# Substitutions in a nanobody against a streptococcal GTP cyclohydrolase

The surface this nanobody covered on its target, a GTP cyclohydrolase from Streptococcus, comprised a helix, the loop following it and an exposed β-strand edge. Every structure and outcome here was computed, so the binding effects, however reasonable, remain predictions without measurements behind them.

Target sequence, possibly a single domain: MAFQKTKGRYASFGIATSLPPELIDTFWEIIDHYLKGVFPLNSILTFKIIKNNNYLSYEYFDRKAGTRIVFDYKARFDPFYPETVYIVDNSGIETILLPHELN

Starting nanobody: QVQLQESGGGLVQAGSSLRLACAATGSVGSLSLMGWYRQAPGKQRGMVAIIWESGSTYYADSVKGRFTISRDNAKNTVYLQMNSLKPEDTATYYCHALEGSGYRIPLKAEEYWGQGTQVTVSS

Modelled complex:
Amino acid sequence: MAFQKTKGRYASFGIATSLPPELIDTFWEIIDHYLKGVFPLNSILTFKIIKNNNYLSYEYFDRKAGTRIVFDYKARFDPFYPETVYIVDNSGIETILLPHELN
Amino acid sequence: QVQLQESGGGLVQAGSSLRLACAATGSVGSLSLMGWYRQAPGKQRGMVAIIWESGSTYYADSVKGRFTISRDNAKNTVYLQMNSLKPEDTATYYCHALEGSGYRIPLKAEEYWGQGTQVTVSS
Repeated sequence: MAFQKTKGRYASFGIATSLPPELIDTFWEIIDHYLKGVFPLNSILTFKIIKNNNYLSYEYFDRKAGTRIVFDYKARFDPFYPETVYIVDNSGIETILLPHELN
Repeated sequence: QVQLQESGGGLVQAGSSLRLACAATGSVGSLSLMGWYRQAPGKQRGMVAIIWESGSTYYADSVKGRFTISRDNAKNTVYLQMNSLKPEDTATYYCHALEGSGYRIPLKAEEYWGQGTQVTVSS
């Protein structure tokens, strides 16, 4: 299972310039508080940032488990935020990435 | 506030069955997720089974085919039917619930834990 032995957490340049720090930190809160220890986590996690009226939500999808969870957050939605975000665990180095940054 | 009360634990022989129940009482709104976790001495607490308000379920690999989780939304009660019990199933079993509706969870939503019920399986 991934995300079990965290050695470091990072955001790509693309993420750091696309999202305010509060929204970046919220991905880690979701993993630590709601996902880790509840679901077996793959090495690549798929999220979307979606509109919820004037606010945003984080949508987590795990194709393997068939799990879809929407986390409502009281921060204003901005259509220029990235829609899809990946979070990758590479041997304890956990990185938030844009889709084109996977390669 | 919500209180979770477990029942149905006990001491049984290997191969036996037990049925756990957990009722949520108090100021119960919608509970999007309910489930069972277990912790043996010296081990970390681990997920056993979870069930969404929709009825969708998820199981730990170690219990698949032996345990069945079910839920009565009208009574805010979750059940765990445990068949073919093994000594390695020995643990304190904790009920867990998360506020929310459907598959939606407000961040910083309240989560609730029961005090635990002991299940001991002797060989």

Numbering runs sequentially along each chain, without an antibody scheme. The nanobody's CDR3 paired with the target strand around V70 and D72 and reached the helix at H33 and Y34, while CDR2 and the framework covered target V38 to P40 and I69. Each variant was built from and compared with the incumbent, the best design so far.

## Variant 1: Y58->E + I105->L + P106->M + A109->P

The binder's Y58, in CDR2, rested on target P40. In CDR3, I105 lay against target Y34 and F71 and made backbone hydrogen bonds with V70 and D72. Binder P106 grazed target Y34 and D72, and A109 grazed Y34.

Together, the substitutions were predicted to be deleterious and were dropped. No reliable binding arrangement emerged, and the blame could not be assigned to any one change.

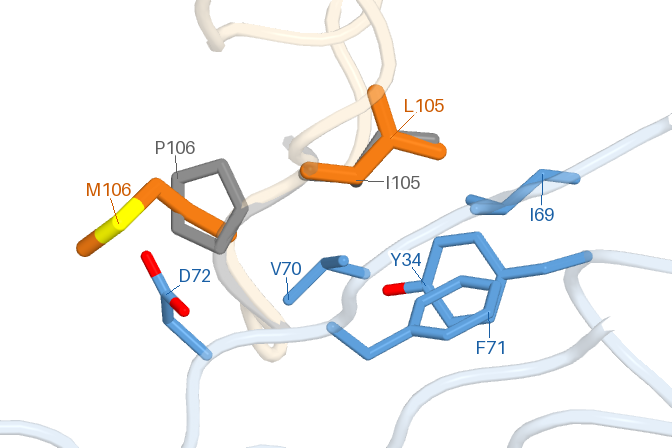
I105->L and P106->M near target Y34, V70, F71 and D72, with old side chains in gray, new ones in orange and target residues in blue. Only one of the repeated predictions is pictured each time, with dashes for its possible hydrogen bonds; the text goes by what most predictions agree on, which may be fewer bonds.

## Variant 2: R104->K

R104 of CDR3 lay across target V70 and formed a salt bridge with D72.

Lysine underperformed in silico, leaving the nanobody's placement uncertain. Because lysine is also cationic, positive charge alone seemed insufficient here.

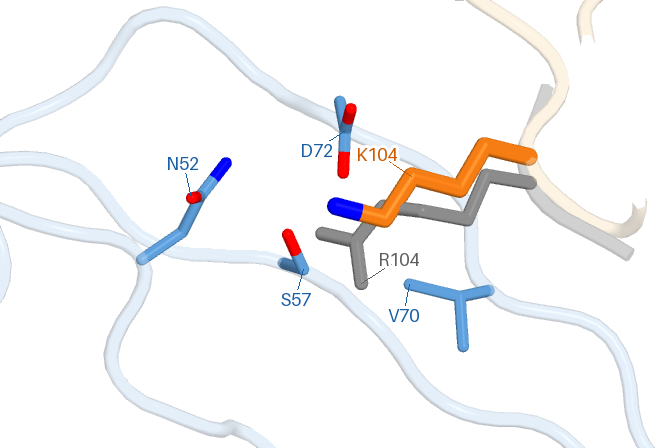
R104->K with target N52, S57, V70 and D72.

## Variant 3: R104->I

Isoleucine offered a branched hydrocarbon in place of the arginine that touched target V70 and D72.

The substitution was predicted to be neutral, and the incumbent stayed. I104 retained the V70 contact without the salt bridge, suggesting that a suitable nonpolar shape could make up for the lost ion pair.

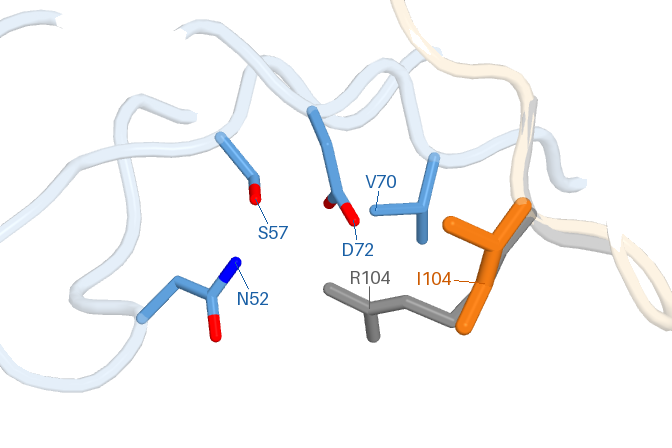
R104->I beside target V70 and D72.

## Variant 4: R104->T

Threonine, branched like isoleucine but smaller and polar, replaced the same arginine over target V70 and D72.

The predicted effect was negative, and the complex could not be modelled with confidence. Threonine may have supplied too little nonpolar surface to compensate for the salt bridge.

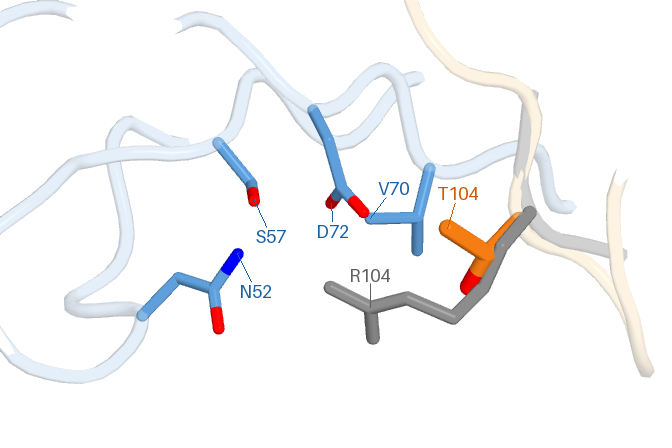
R104->T alongside target V70 and D72.

## Variant 5: Y58->K

The binder's Y58, whose ring met target P40, became lysine.

This was expected to hurt, and it yielded no dependable bound structure. Aromatic rings stack well on proline, and a flexible, charged chain was probably a poor stand-in on this largely nonpolar patch.

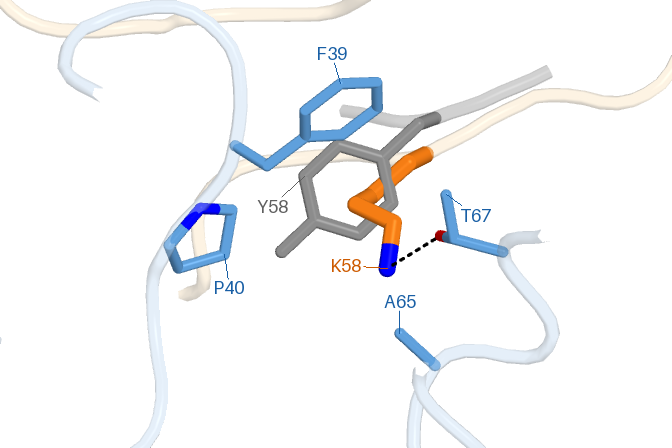
Binder Y58->K near target F39, P40, A65 and T67.

## Variant 6: R104->N

Asparagine put a short, neutral amide where arginine had spanned target V70 and D72.

The variant underperformed in silico, with no trustworthy docking geometry. Like threonine, asparagine plausibly gave up the ion pair without covering the valine well.

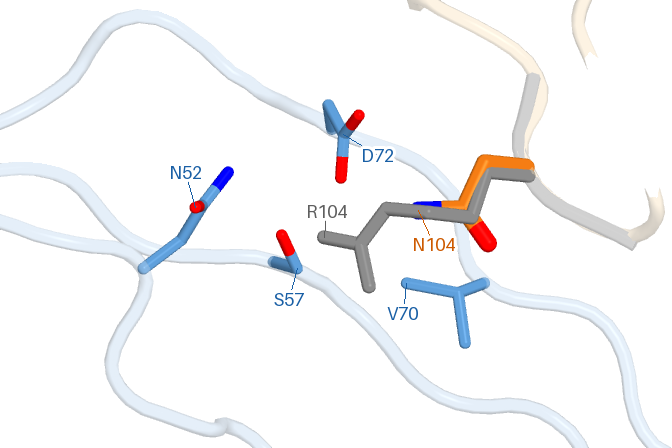
R104->N facing target V70 and D72.

## Variant 7: A109->V

A109 of CDR3, which only brushed target Y34, was enlarged to valine.

The change was predicted to be deleterious, and the binding mode became uncertain. So faint a contact did not explain the result, although a β-branched side chain might have disturbed the loop's shape.

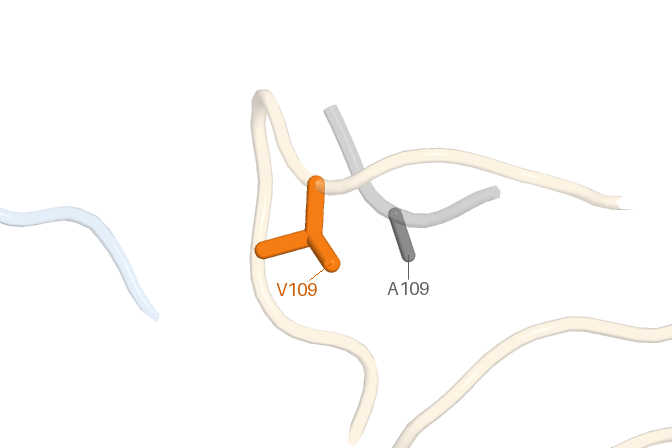
A109->V, with no target residue close enough to be drawn.

## Variant 8: W52->Y

W52 of CDR2 leaned on target I69. Tyrosine offered a smaller ring tipped with a hydroxyl.

The predicted effect was negative, and no convincing complex was obtained. The hydroxyl may have been badly placed in these hydrophobic surroundings.

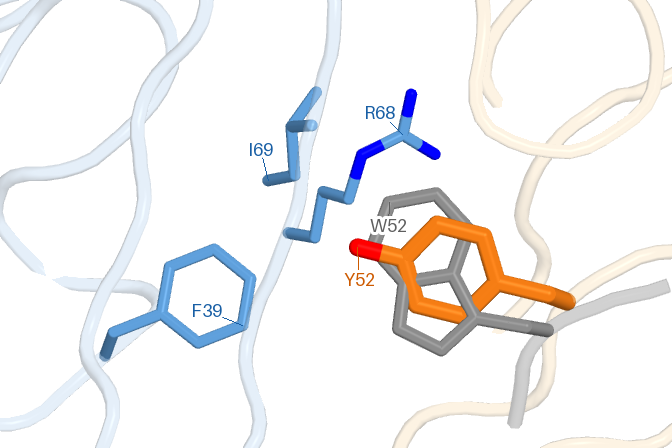
W52->Y near target F39, R68 and I69.

## Variant 9: Y103->S

Y103 of CDR3 covered target R68 and V70, and its backbone hydrogen-bonded with that of V70.

Serine was expected to hurt, and the nanobody lacked a well-defined position. Since serine can form the same backbone bond, the missing ring was the likelier cause.

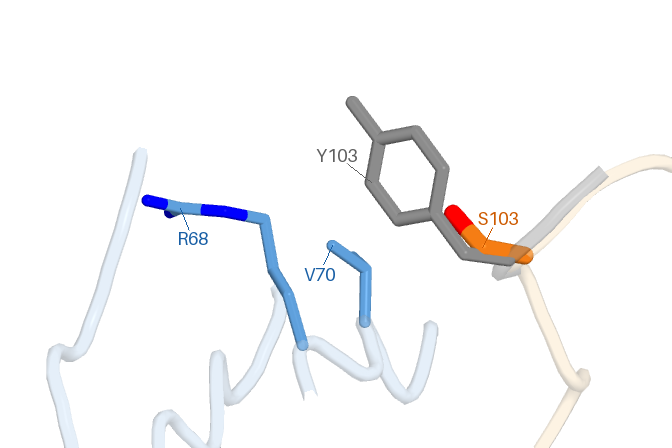
Y103->S beside target R68 and V70.

## Variant 10: I105->Y

Binder I105 sat against target Y34 and F71 while pairing its backbone with V70 and D72.

Tyrosine underperformed in silico and gave no credible bound model. The site between helix and strand probably could not accommodate a long ring with a polar tip.

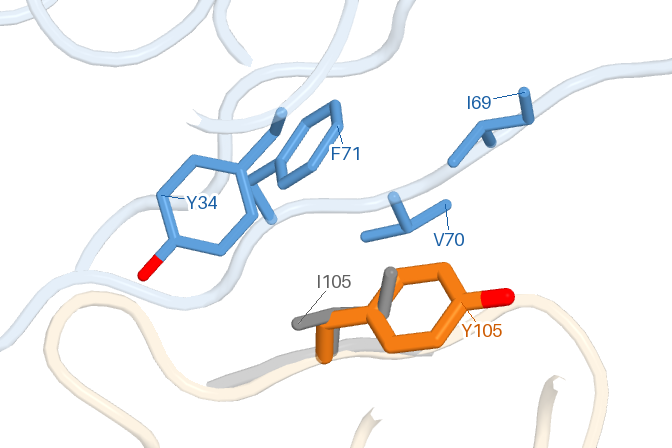
I105->Y among target Y34, I69, V70 and F71.

## Variant 11: W52->F

The CDR2 tryptophan on target I69 became phenylalanine, a smaller and wholly nonpolar aromatic.

This variant outperformed the incumbent in silico by a wide margin and replaced it. F52 kept the I69 contact, while binder Y58 shifted from target P40 to T67. A compact ring may have let CDR2 settle more snugly, and the contrast with tyrosine pointed to the hydroxyl as a liability.

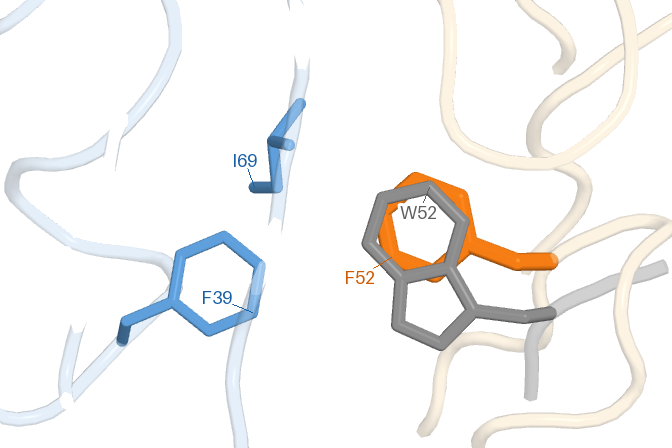
W52->F next to target F39 and I69.

## Variant 12: P106->T

On the F52 background, threonine replaced the CDR3 proline that lightly touched target Y34 and D72.

The predicted effect was strongly positive, and T106 was carried forward. It merely skimmed D72, but its neighbours adjusted. Binder L107 gained contact with target D72, K108 met Y73 while losing its backbone hydrogen bond to Y34, and E111 formed a hydrogen bond to H33, as it had in the starting model. Removing proline's constraint may have helped the loop fit along the strand.

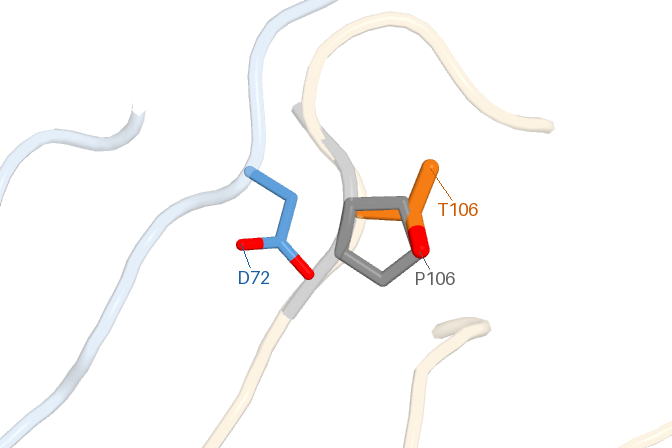
P106->T beside target D72.

## Variant 13: E111->D

E111 of CDR3 hydrogen-bonded to H33 on the target helix. Aspartate shortened it by one methylene.

The substitution was predicted to be beneficial and joined the incumbent. D111 preserved the hydrogen bond and also nestled against H33, while binder K108 recovered its backbone bond to target Y34. The shorter acid may have held the loop closer to the helix.

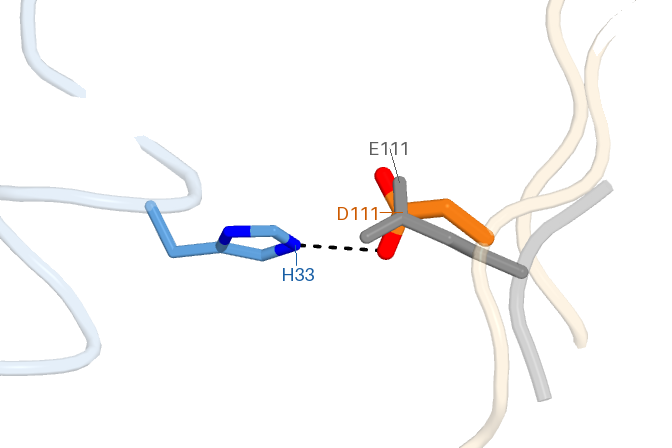
E111->D at target H33.

## Variant 14: R104->K

Lysine was tried again, now alongside F52, T106 and D111. Binder R104 still lay on target V70 and paired with D72.

The variant underperformed severely in silico and was discarded. K104 touched both V70 and D72 but formed no salt bridge, and binder Y103 lost a hydrogen bond to target R68. Lysine perhaps offered neither arginine's pairing geometry nor isoleucine's compact hydrophobic shape, though the contacts only partly explained so large a drop.

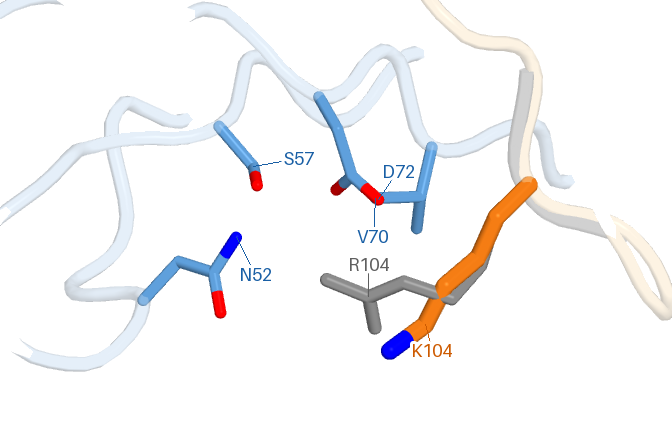
R104->K near target N52, S57, V70 and D72.

## Variant 15: G29->S + L33->R + K108->G + E110->P

Binder G29 and L33 in CDR1, and E110 in CDR3, had no lasting target contacts. K108 lay against target E29 and Y73, formed a salt bridge with E29 and hydrogen-bonded to Y34 through its backbone.

The combination was expected to help and became the incumbent. Binder R33 hydrogen-bonded to the backbone of target Y34 and rested on V38, which binder I50 now reached too. G108 kept only the backbone bond, while S29 and P110 made no steady contact. The new CDR1 anchor may have outweighed the lost salt bridge, but no substitution was tested separately.

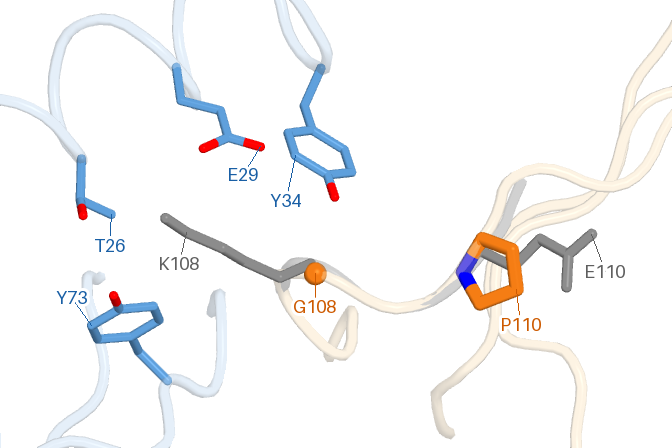
K108->G and E110->P with target T26, E29, Y34 and Y73.

## Variant 16: I105->T

Binder I105 by now touched target I69 as well as Y34 and F71, with its backbone still paired to V70 and D72.

Threonine was predicted to be deleterious and was rejected. It kept the backbone bonds and both aromatic neighbours but lost I69, and binder F52 lost contact with target F39. Taken with the tyrosine result, this suggested a site suited to a medium-sized, nonpolar side chain.

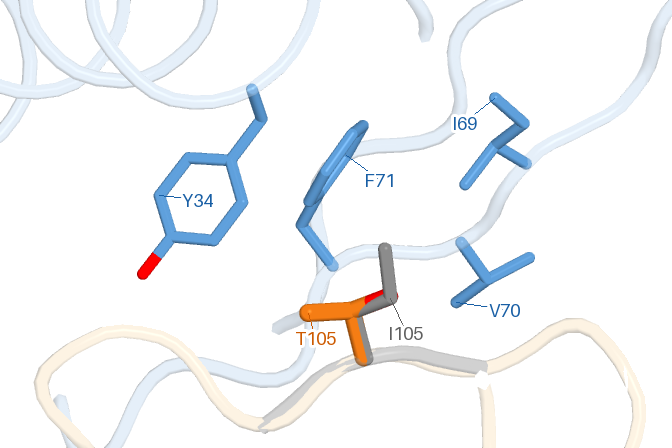
I105->T amid target Y34, I69, V70 and F71.

## Variant 17: D111->G

Binder D111 both hydrogen-bonded to and lay against target H33. Glycine removed the side chain altogether.

The predicted effect was negative, so aspartate stayed. G111 made no persistent contact, and binder L107 lost touch with the target's Y58. The acid had probably steadied CDR3 beyond its own position.

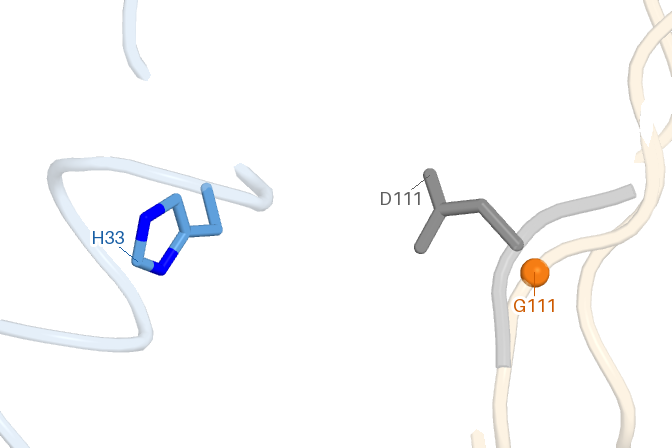
D111->G opposite target H33.

## What the predictions favor

The best design was variant 15, carrying G29->S + L33->R + W52->F + P106->T + K108->G + E110->P + E111->D. It far outperformed the starting nanobody in silico, with a confidently modelled interface.

Its sequence: QVQLQESGGGLVQAGSSLRLACAATGSVSSLSRMGWYRQAPGKQRGMVAIIFESGSTYYADSVKGRFTISRDNAKNTVYLQMNSLKPEDTATYYCHALEGSGYRITLGAPDYWGQGTQVTVSS

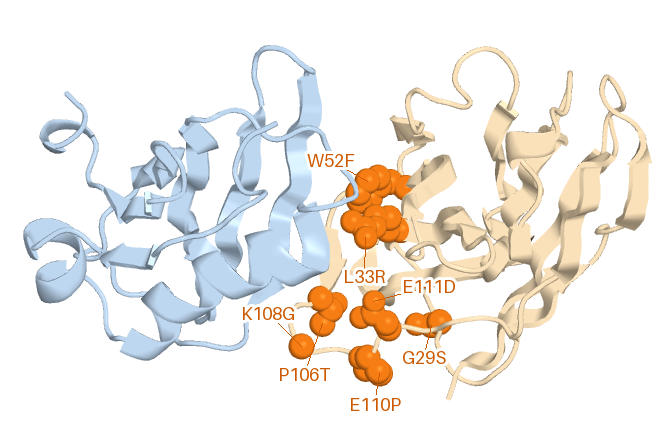
The whole final complex, with the target pale blue, the binder pale orange and side chains that differ from the start as orange spheres.

The predictions favored a CDR3 that paired its backbone with target V70 and D72 and set hydrophobic side chains between strand and helix. Isoleucine suited binder position 105, while L107, never varied, lay among target I30, Y34, Y58, F71 and Y73. Position 103 favored an aromatic ring over target R68 and V70, and position 104 favored arginine, with isoleucine comparable on the starting background. Threonine was preferred to proline at 106, and a short acid at 111 suited target H33.

Outside CDR3, the models favored phenylalanine at binder position 52 against target F39 and I69, with tyrosine retained at 58. Binder M47, I50 and R33 covered target V38, although the arginine was supported only as part of a combination.

The predictions argued against tyrosine at binder positions 52 and 105, threonine at 105, serine at 103, lysine at 58, valine at 109 and glycine at 111. At 104 they disfavored short polar side chains and also lysine, despite its matching charge.